Nanobody binding to a Neisseriaceae YbjN domain-containing protein

The target is a YbjN domain-containing protein from Neisseriaceae, and the sequence used here may be just one domain of it. The binding site lies mainly on strands and neighbouring loops, with a mix of hydrophobic, polar and charged side chains. All structures and binding outcomes below are computed predictions, and none has been measured.

Target sequence: MANNAESTKKAITLYLNKKSLKYKYDEEINCFVLGFSNRNKPDVNFKLTISIQEDGDFIQFFSILKLHSSCNKIQESLFNENLTKKLIKWTILQEEKTAICFVDIFIDEEEEISYRKIDRALKTIQSSINSLTNLFLFD

Starting nanobody: EVQLVESGGGLVQPGRSLTLSCAASGSIESDDIMGWYRQAPGKQRELVAAILAVLTKYADSVKGRFTISRDNAKNSIYLQMNSLRPEDTALYYCARIDFDDGVNYYWGQGTQVTVSS

Co-folded model of the target and the binder:
């Protein structure tokens, strides 16, 4: 059977439980939603969504953040982040004054997404957001 | 209390297009998941399309024909339905999915789409 949906869901669930990360899951959209905070900057809070797609073979990890302003420094900062950080992509939704970052993982048929891939995707998003906190409105 | 109001349904011939709209009574946050679902007579409700900002998900049966979009300034989402087929006939519901206190669905009343000669 070439359907990875259940095994991918199970792998992510096991990861989240082992890390004691709190999450909500919706079966119909096949998404996990997590909340993160930064102990050193307690106003920094954000949601992270894990979306399982394409029969479990395509997994998107992403966060959506509100921007303080729409100037060249914001665009340049996100462009430089895209250039210098592996795996993560940032873009801006000008009409909504929001930024989105995401990490996409594709796996082969009958492959199970590894614990390390899940861990790196989450940590990459956290690290990138935490390095750019001055660009965003939190809360 | 969030209210969702769908509009744009109607009777159309196969191959034609319709645009459905869904207006929310409260602010739609950028991280809210919004979607379109449909229910044909005698069938279970099924997901048609979902959107979180610009990230979209579609049922296989509508890929390439339907497009979901979002306008947070108008507190609205839209479903552009092209190349309509008789099997697209259904009551179409807008939904907002909230993760703040469990997983909660907020549904509109539905708008009927009928595709026939």
């Amino acid at each position: 059977m070439a359907n990875n949906a259940e095994s991918t869901k199970k792998a992510i669930t096991l990861y989240l439980n082992k890390k004691s990360l709190k999450y909500k899951y919706d079966e119909e959209i096949n998404c996990f939603v997590l909340g993160f905070s930064n102990r050193n900057k307690p106003d920094v809070n954000f949601k992270l969504t894990i979306s399982i797609q394409e029969d479990g073979d395509f997994i998107q990890f992403f966060s959506i953040l509100k921007l303080h302003s729409s100037c060249n420094k914001i665009q340049e900062s996100l462009f430089n982040e895209n250039l210098t950080k592996k795996l993560i992509k940032w873009t801006i939704l000008q009409e909504e004054k929001t930024a989105i970052c995401f990490v996409d993982i594709f796996i082969d048929e009958e492959e199970e997404i590894s614990y390390r891939k899940i861990d790196r995707a989450l940590k990459t998003i956290q690290s990138s957001i935490n390095s750019l906190t001055n660009l965003f409105l939190f809360d | 209390e969030v209210q969702l109001v769908e509009s744009g349904g109607g009777l159309v011939q196969p191959g034609r297009s319709l645009t459905l709209s869904c207006a929310a009574s409260g602010s739609i946050e950028s991280d809210d998941i919004m979607g379109w679902y449909r229910q044909a007579p005698g069938k279970q409700r099924e997901l048609v399309a979902a959107i979180l900002a610009v990230l979209t998900k579609y049922a296989d049966s509508v890929k390439g024909r339907f497009t979901i979009s979002r306008d947070n300034a108008k507190n609205s989402i839209y479903l552009q339905m092209n190349s309509l087929r008789p099997e697209d006939t259904a009551l179409y519901y807008c939904a907002r999915i909230d993760f703040d206190d469990g997983v909660n669905y907020y549904w509109g009343q539905g708008t009927q789409v009928t595709v026939s000669s």

Residues are numbered sequentially along each chain, without an antibody numbering scheme. Each trial mutates the best design so far, called the reference, and is compared with it.

1. Ile33Phe/Lys57Tyr, in CDR1 and CDR2, is predicted to weaken binding greatly. In the starting nanobody, Ile33 rests against target Ile29, and Lys57 hydrogen-bonds to the backbone of the same loop residue. The variant cannot be placed reliably on the target. The aromatic rings may crowd this loop, but their effects cannot be separated, and the starting design remains the reference.

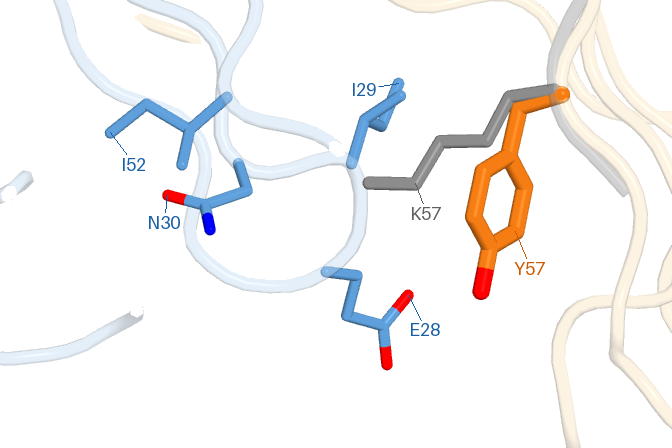
Lys57Tyr laid onto the earlier pose, with the old side chain gray, the new one orange, and target Glu28, Ile29, Asn30 and Ile52 blue. Throughout, dashed lines are the polar contacts of just the one model drawn; some don't hold up in repeat predictions, and the text doesn't count them.

2. Ser30His, in CDR1, leaves predicted affinity about the same. Serine only grazes target Ile64, Glu96 and Thr98, whereas histidine lies against Glu96 and Thr98 and hydrogen-bonds to Glu96. The added contact may merely offset the cost of removing water from these polar groups. The mutation is not kept.

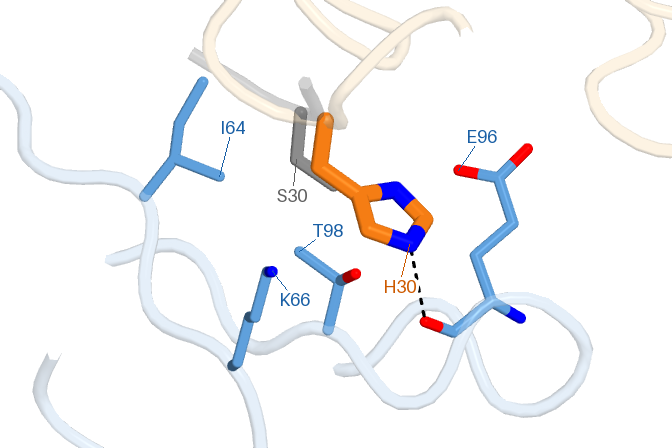
Ser30His beside target Ile64, Lys66, Glu96 and Thr98.

3. Phe99Asp, in CDR3, is predicted to be severely damaging. The phenylalanine ring sits against target Lys24, Asp26 and Val33, and with aspartate no dependable binding mode emerges. A likely explanation is that the mutation both removes a broad nonpolar surface and brings a negative charge near target Asp26. Phe99 stays.

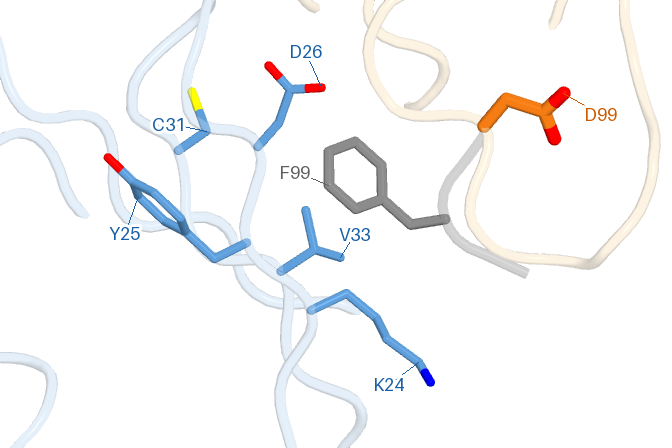
Phe99Asp laid onto the earlier pose, among target Lys24, Tyr25, Asp26, Cys31 and Val33.

4. With Leu55Thr, in CDR2, predicted affinity rises. Leucine's packing against target Phe62 and Ile100 gives way to a hydrogen bond from threonine to target Gln60. Elsewhere, binder Asp31 meets target Ile64, binder Leu52 meets target Ile29, and binder Lys57 bonds to the backbone of target Asn30, while binder Val54 leaves target Leu93. The benefit may therefore come from a resettling of the loops as much as from the hydroxyl. This variant becomes the reference.

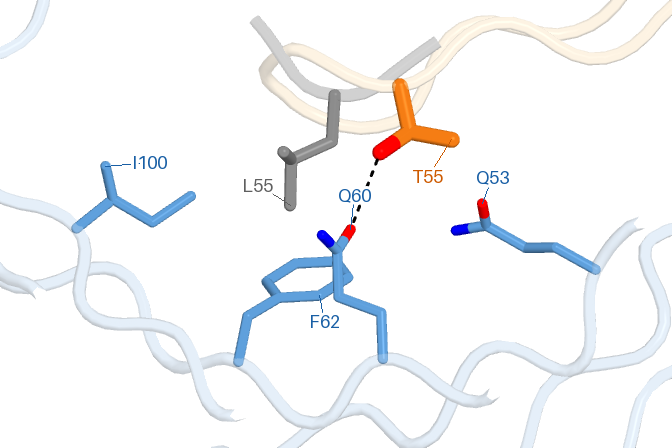
Leu55Thr with target Gln53, Gln60, Phe62 and Ile100.

5. The CDR3 pair Phe99Asp/Val103Ile sharply lowers predicted affinity. In the reference, Phe99 covers target Lys24, Asp26, Cys31 and Val33, and binder Val103 also touches Asp26. The variant has no trustworthy pose and is discarded. Aspartate alone has a similar effect in trial 3, so little can be learned about isoleucine here.

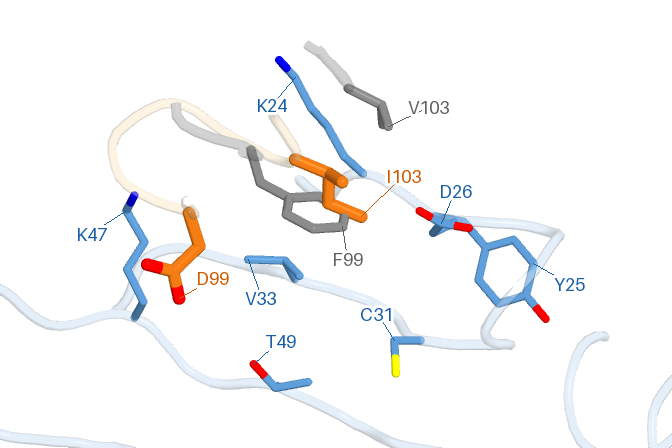
Phe99Asp/Val103Ile near target Lys24, Asp26, Cys31, Val33 and Lys47.

6. Leu52Val/Asp100Ser, in CDR2 and CDR3, is predicted to strengthen binding. Leu52 touches target Ile29 and Phe62, and the shorter valine keeps Phe62 while exchanging Ile29 for Cys31. Position 100 trades a salt bridge with target Lys47 for a backbone hydrogen bond to target Lys24. Binder Asn72 also gains a hydrogen bond to target Glu96, and binder Phe99 reaches target Ile29. Valine may fit more easily against the strands, although neither mutation is tested alone. Both are carried forward.

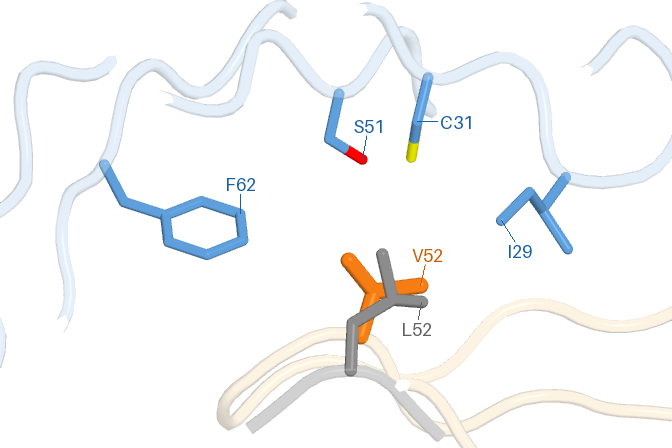
Leu52Val beside target Ile29, Cys31, Ser51 and Phe62.

7. Ala53Lys/Lys57Arg, both in CDR2, is predicted to be highly damaging. Ala53 lies against target Phe62, while binder Lys57 hydrogen-bonds to target Ser51 and to the backbone of target Ile29, Asn30 and Ile52. No reliable complex is obtained for the variant. Lysine at 53 may put a charge against a hydrophobic surface, and arginine's broad tip may not fit where lysine's compact amine does. Either could account for the result, and neither is kept.

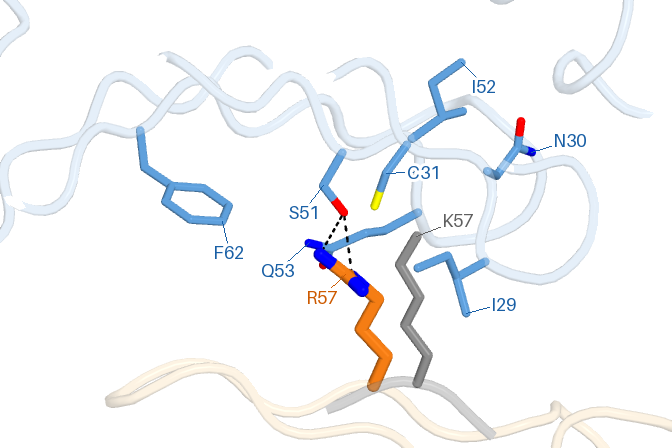
Lys57Arg among target Ile29, Asn30, Ser51, Ile52 and Gln53.

8. With Ser30Arg/Phe99Val, in CDR1 and CDR3, predicted affinity falls steeply. Like the serine it replaces, arginine makes little contact, only brushing target Gln94. Valine keeps target Val33 and reaches Lys47, but lacks phenylalanine's packing against target Asp26 and Ile29 and its backbone hydrogen bond to Lys24. This suggests that a small hydrophobic residue cannot replace the ring, though arginine may contribute to the loss. The reference is unchanged.

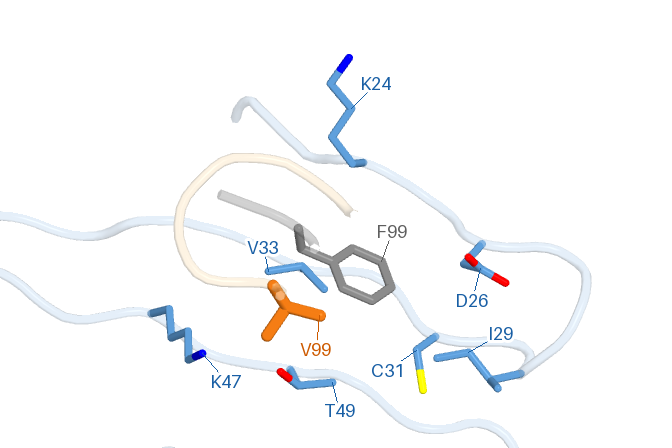
Phe99Val with target Lys24, Asp26, Ile29, Val33 and Lys47.

9. Thr55Leu restores the original CDR2 residue, and the modelled interface improves. Threonine by now hydrogen-bonds to target Gln53, whereas leucine spreads across target Gln60, Phe62, Ile100 and Phe102. Binder Leu47, Val52 and Ala53 gain packing against target Ile29, Ile64 and Ile100, respectively, while CDR1 loses its salt bridges to target Lys47 and Lys66. The preference is the reverse of that in trial 4, and the sequence backgrounds differ only by Leu52Val/Asp100Ser. Plausibly, the smaller neighbour at 52 lets leucine settle onto the hydrophobic patch. Leu55 joins the reference.

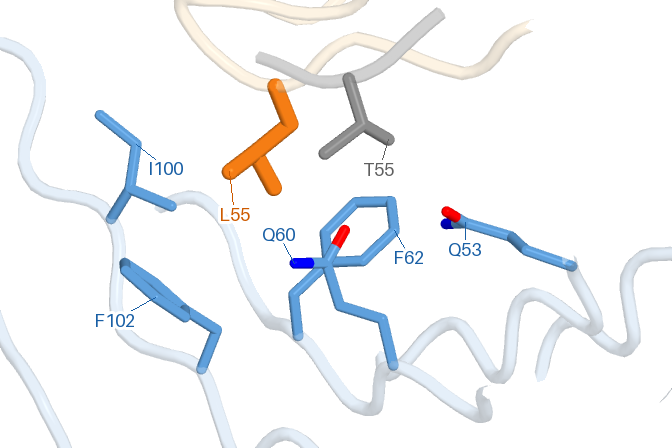
Thr55Leu against target Gln53, Gln60, Phe62, Ile100 and Phe102.

10. Tyr105Lys, in CDR3, is predicted to be tolerated, with no clear gain or loss. Tyrosine leans on target Asp26 and hydrogen-bonds to it, while lysine forms salt bridges with target Asp26 and Glu28. This acidic edge appears to accept a polar aromatic or a positive side chain about equally. The reference retains Tyr105.

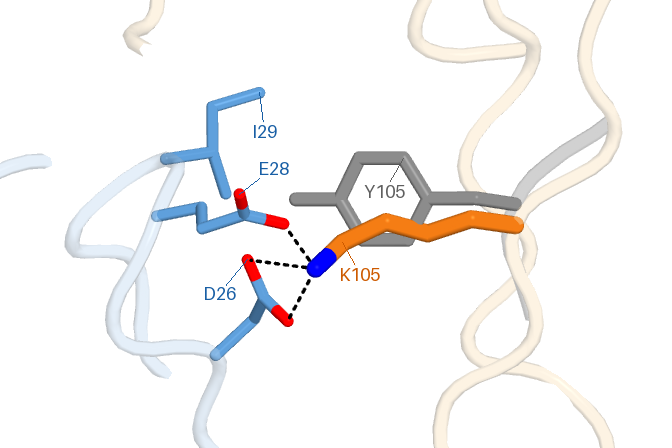
Tyr105Lys next to target Asp26, Glu28 and Ile29.

11. Ser30Gln/Ser100Asp, in CDR1 and CDR3, is predicted to be advantageous. Ser30 hydrogen-bonds to target Glu96 and touches Thr98, and the longer glutamine gives up that bond to lie along target Leu93, Glu96 and Thr98. Aspartate at 100 keeps the backbone hydrogen bond to target Lys24 and recovers the salt bridge with Lys47. Binder Phe99 also gains packing against target Lys24. Wider packing and charge pairing could both help, and their shares are unknown. The pair is carried forward.

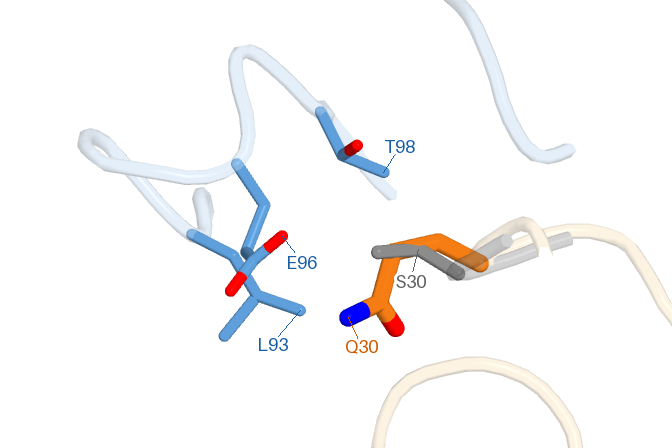
Ser30Gln alongside target Leu93, Glu96 and Thr98.

12. Thr56Pro, in CDR2, makes the modelled interface deteriorate badly. Both residues barely reach target Gln53, so direct contacts do not explain the result. Proline restricts the backbone and removes its amide hydrogen, which may shift the loop and the way the nanobody sits. Consistent with that, binder Arg45 loses its salt bridge to target Glu28 and binder Ala50 leaves target Ile29, although CDR1 regains its salt bridges. Thr56 stays.

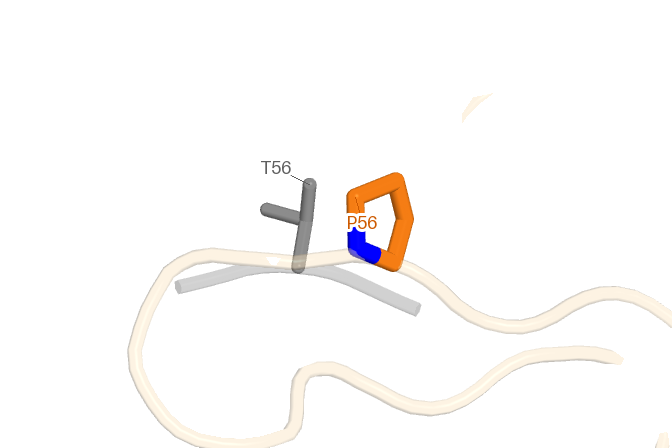
Thr56Pro, with no target residue close enough to be drawn.

13. Leu55His, in CDR2, is predicted to weaken binding by a wide margin. Leucine contacts target Gln60, Phe62 and Ile100. Histidine stays against Gln60 and hydrogen-bonds to it but leaves the hydrophobic residues, and binder Val52 and Arg45 lose their contacts with target Ile64 and Glu28, respectively. In this background, a polar bond seems a poor exchange for nonpolar packing. The mutation is dropped.

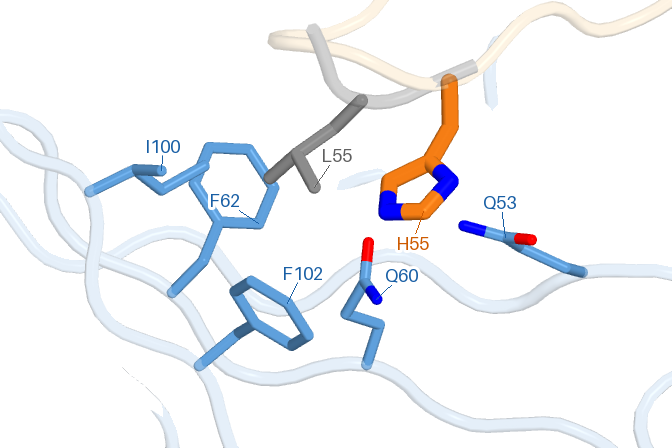
Leu55His near target Gln53, Gln60, Phe62, Ile100 and Phe102.

14. With Gln30Ser/Ala53Leu, in CDR1 and CDR2, predicted affinity falls. Glutamine's packing along target Leu93, Glu96 and Thr98 shrinks to glancing contacts with Ile64 and Thr98. Leucine keeps alanine's contacts with target Ile64 and Ile100 and adds Leu93, while binder Phe99 no longer rests on target Lys24. The cost could lie in losing glutamine, in the extra bulk at 53, or in both. Neither mutation is adopted.

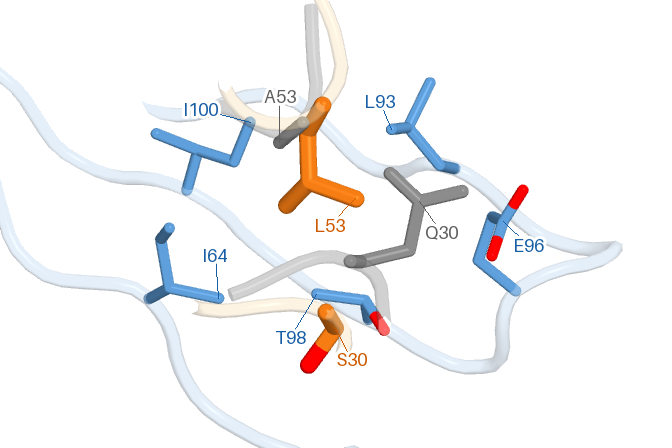
Gln30Ser/Ala53Leu with target Ile64, Leu93, Glu96, Thr98 and Ile100.

15. Val52Thr, in CDR2, causes a large drop in predicted affinity. Valine sits against target Phe62 and Ile64, whereas threonine only skims Phe62. Binder Leu47, Ala53 and Val54 also come away from target Ile29, Ile100 and Leu93, respectively. Since threonine has nearly the shape of valine, the probable cause is its hydroxyl, which is costly to bury against a nonpolar surface. Val52 is retained.

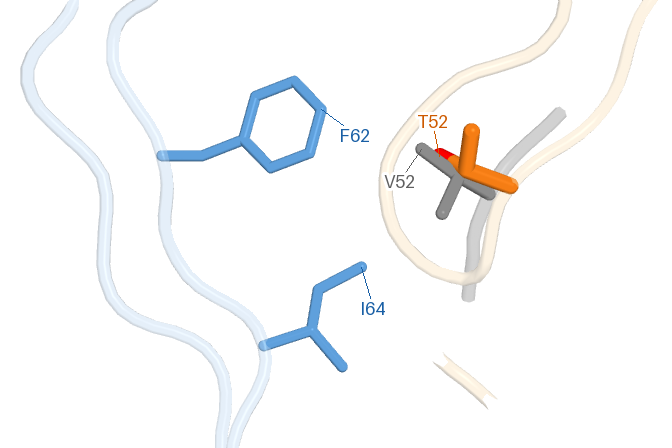
Val52Thr beside target Phe62 and Ile64.

16. Phe99Tyr, in CDR3, is predicted to weaken binding. Tyrosine preserves the packing against target Asp26 and Val33 and the backbone hydrogen bond to Lys24, and adds a hydrogen bond to Asp26. However, the ring no longer lies against Lys24, binder Asp100 loses its own backbone bond to that residue, and binder Ile97 leaves target Ile29. Making room for the hydroxyl may displace CDR3 enough to outweigh the new bond. The reference keeps phenylalanine.

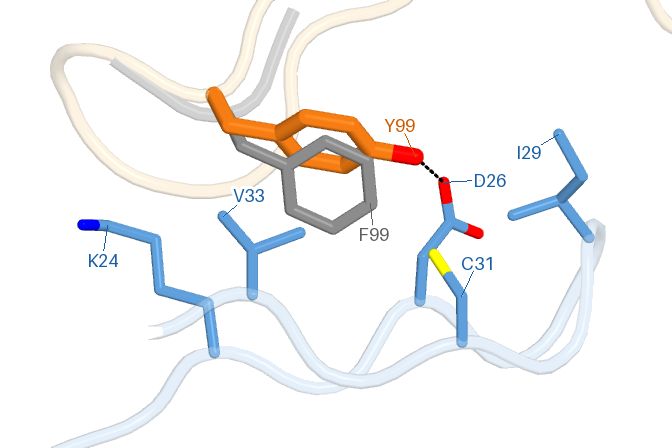
Phe99Tyr among target Lys24, Asp26, Ile29, Cys31 and Val33.

17. With Phe99Tyr/Asp100Leu, both in CDR3, the modelled interface deteriorates. Tyrosine makes the same contacts as in trial 16, and binder Ile97 again parts from target Ile29. Leucine hardly touches target Lys24 and lacks both aspartate's backbone bond to it and the salt bridge with target Lys47. Tyrosine alone gives a broadly similar decline, so any further cost of leucine is unclear. The pair is set aside.

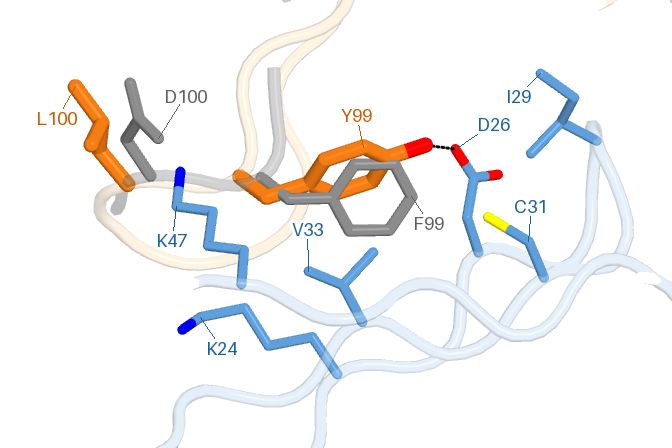
Phe99Tyr/Asp100Leu near target Lys24, Asp26, Ile29, Val33 and Lys47.

18. Phe99Asp, now made in CDR3 of the current reference, is predicted to be very damaging. The ring's contacts with target Lys24, Asp26 and Val33 disappear, leaving aspartate in marginal contact with target Lys47. Binder Ile97 loses its packing against target Ile29, and binder Lys57 and Asp100 lose hydrogen bonds to target Asn30 and Lys24, respectively. The ring thus appears to help position other parts of the interface. The mutation is not kept.

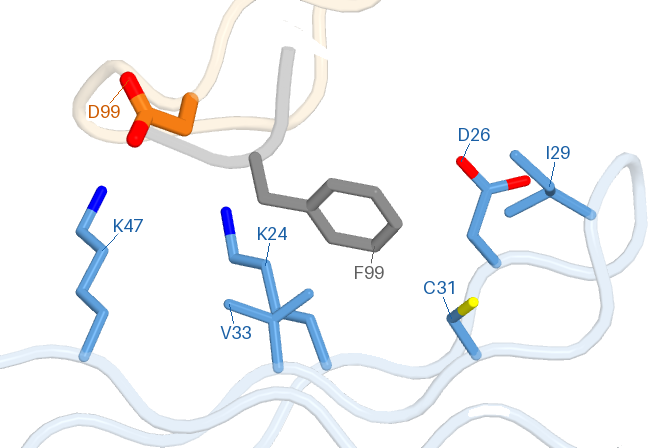
Phe99Asp with target Lys24, Asp26, Ile29, Val33 and Lys47.

The best design overall comes from trial 11. It has a confidently modelled interface and is predicted to bind far better than the starting nanobody. Because positions 55 and 100 return to their original residues, it differs from the start only by Ser30Gln/Leu52Val.

Final nanobody: EVQLVESGGGLVQPGRSLTLSCAASGSIEQDDIMGWYRQAPGKQRELVAAIVAVLTKYADSVKGRFTISRDNAKNSIYLQMNSLRPEDTALYYCARIDFDDGVNYYWGQGTQVTVSS

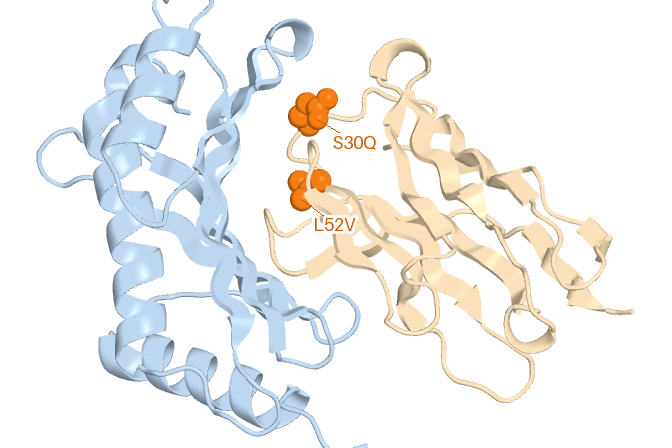
The whole final complex, with the target pale blue, the binder pale orange and the side chains that differ from the start as orange spheres.

The predictions favor a binder whose CDR2 lays compact nonpolar side chains over target Phe62, Ile64, Leu93 and Ile100. Binder Val52, Ala53, Val54 and Leu55 provide this surface, with leucine preferred over threonine at 55 only after Leu52Val/Asp100Ser. In CDR3, they favor phenylalanine at 99, against target Lys24, Asp26 and Val33, over every alternative tried.

Around these anchors, the preferred model uses binder Lys57 to hydrogen-bond to the target backbone, and binder Leu47, Ala50 and Ile97 to enclose target Ile29. Glutamine at 30 and aspartate at 100 are favored as a pair, reaching target Glu96 and Lys47, respectively. Framework Arg45 and Lys63 pair with target Glu28 and Glu54, and binder position 105 accepts tyrosine or lysine.

The predictions argue against threonine at 52, histidine at 55, proline at 56, and aspartate or tyrosine at 99. Larger residues at 33, 53 and 57 are also suspect, though they are tested only in pairs. On this target, an added hydrogen bond or salt bridge is seldom predicted to make up for lost hydrophobic packing.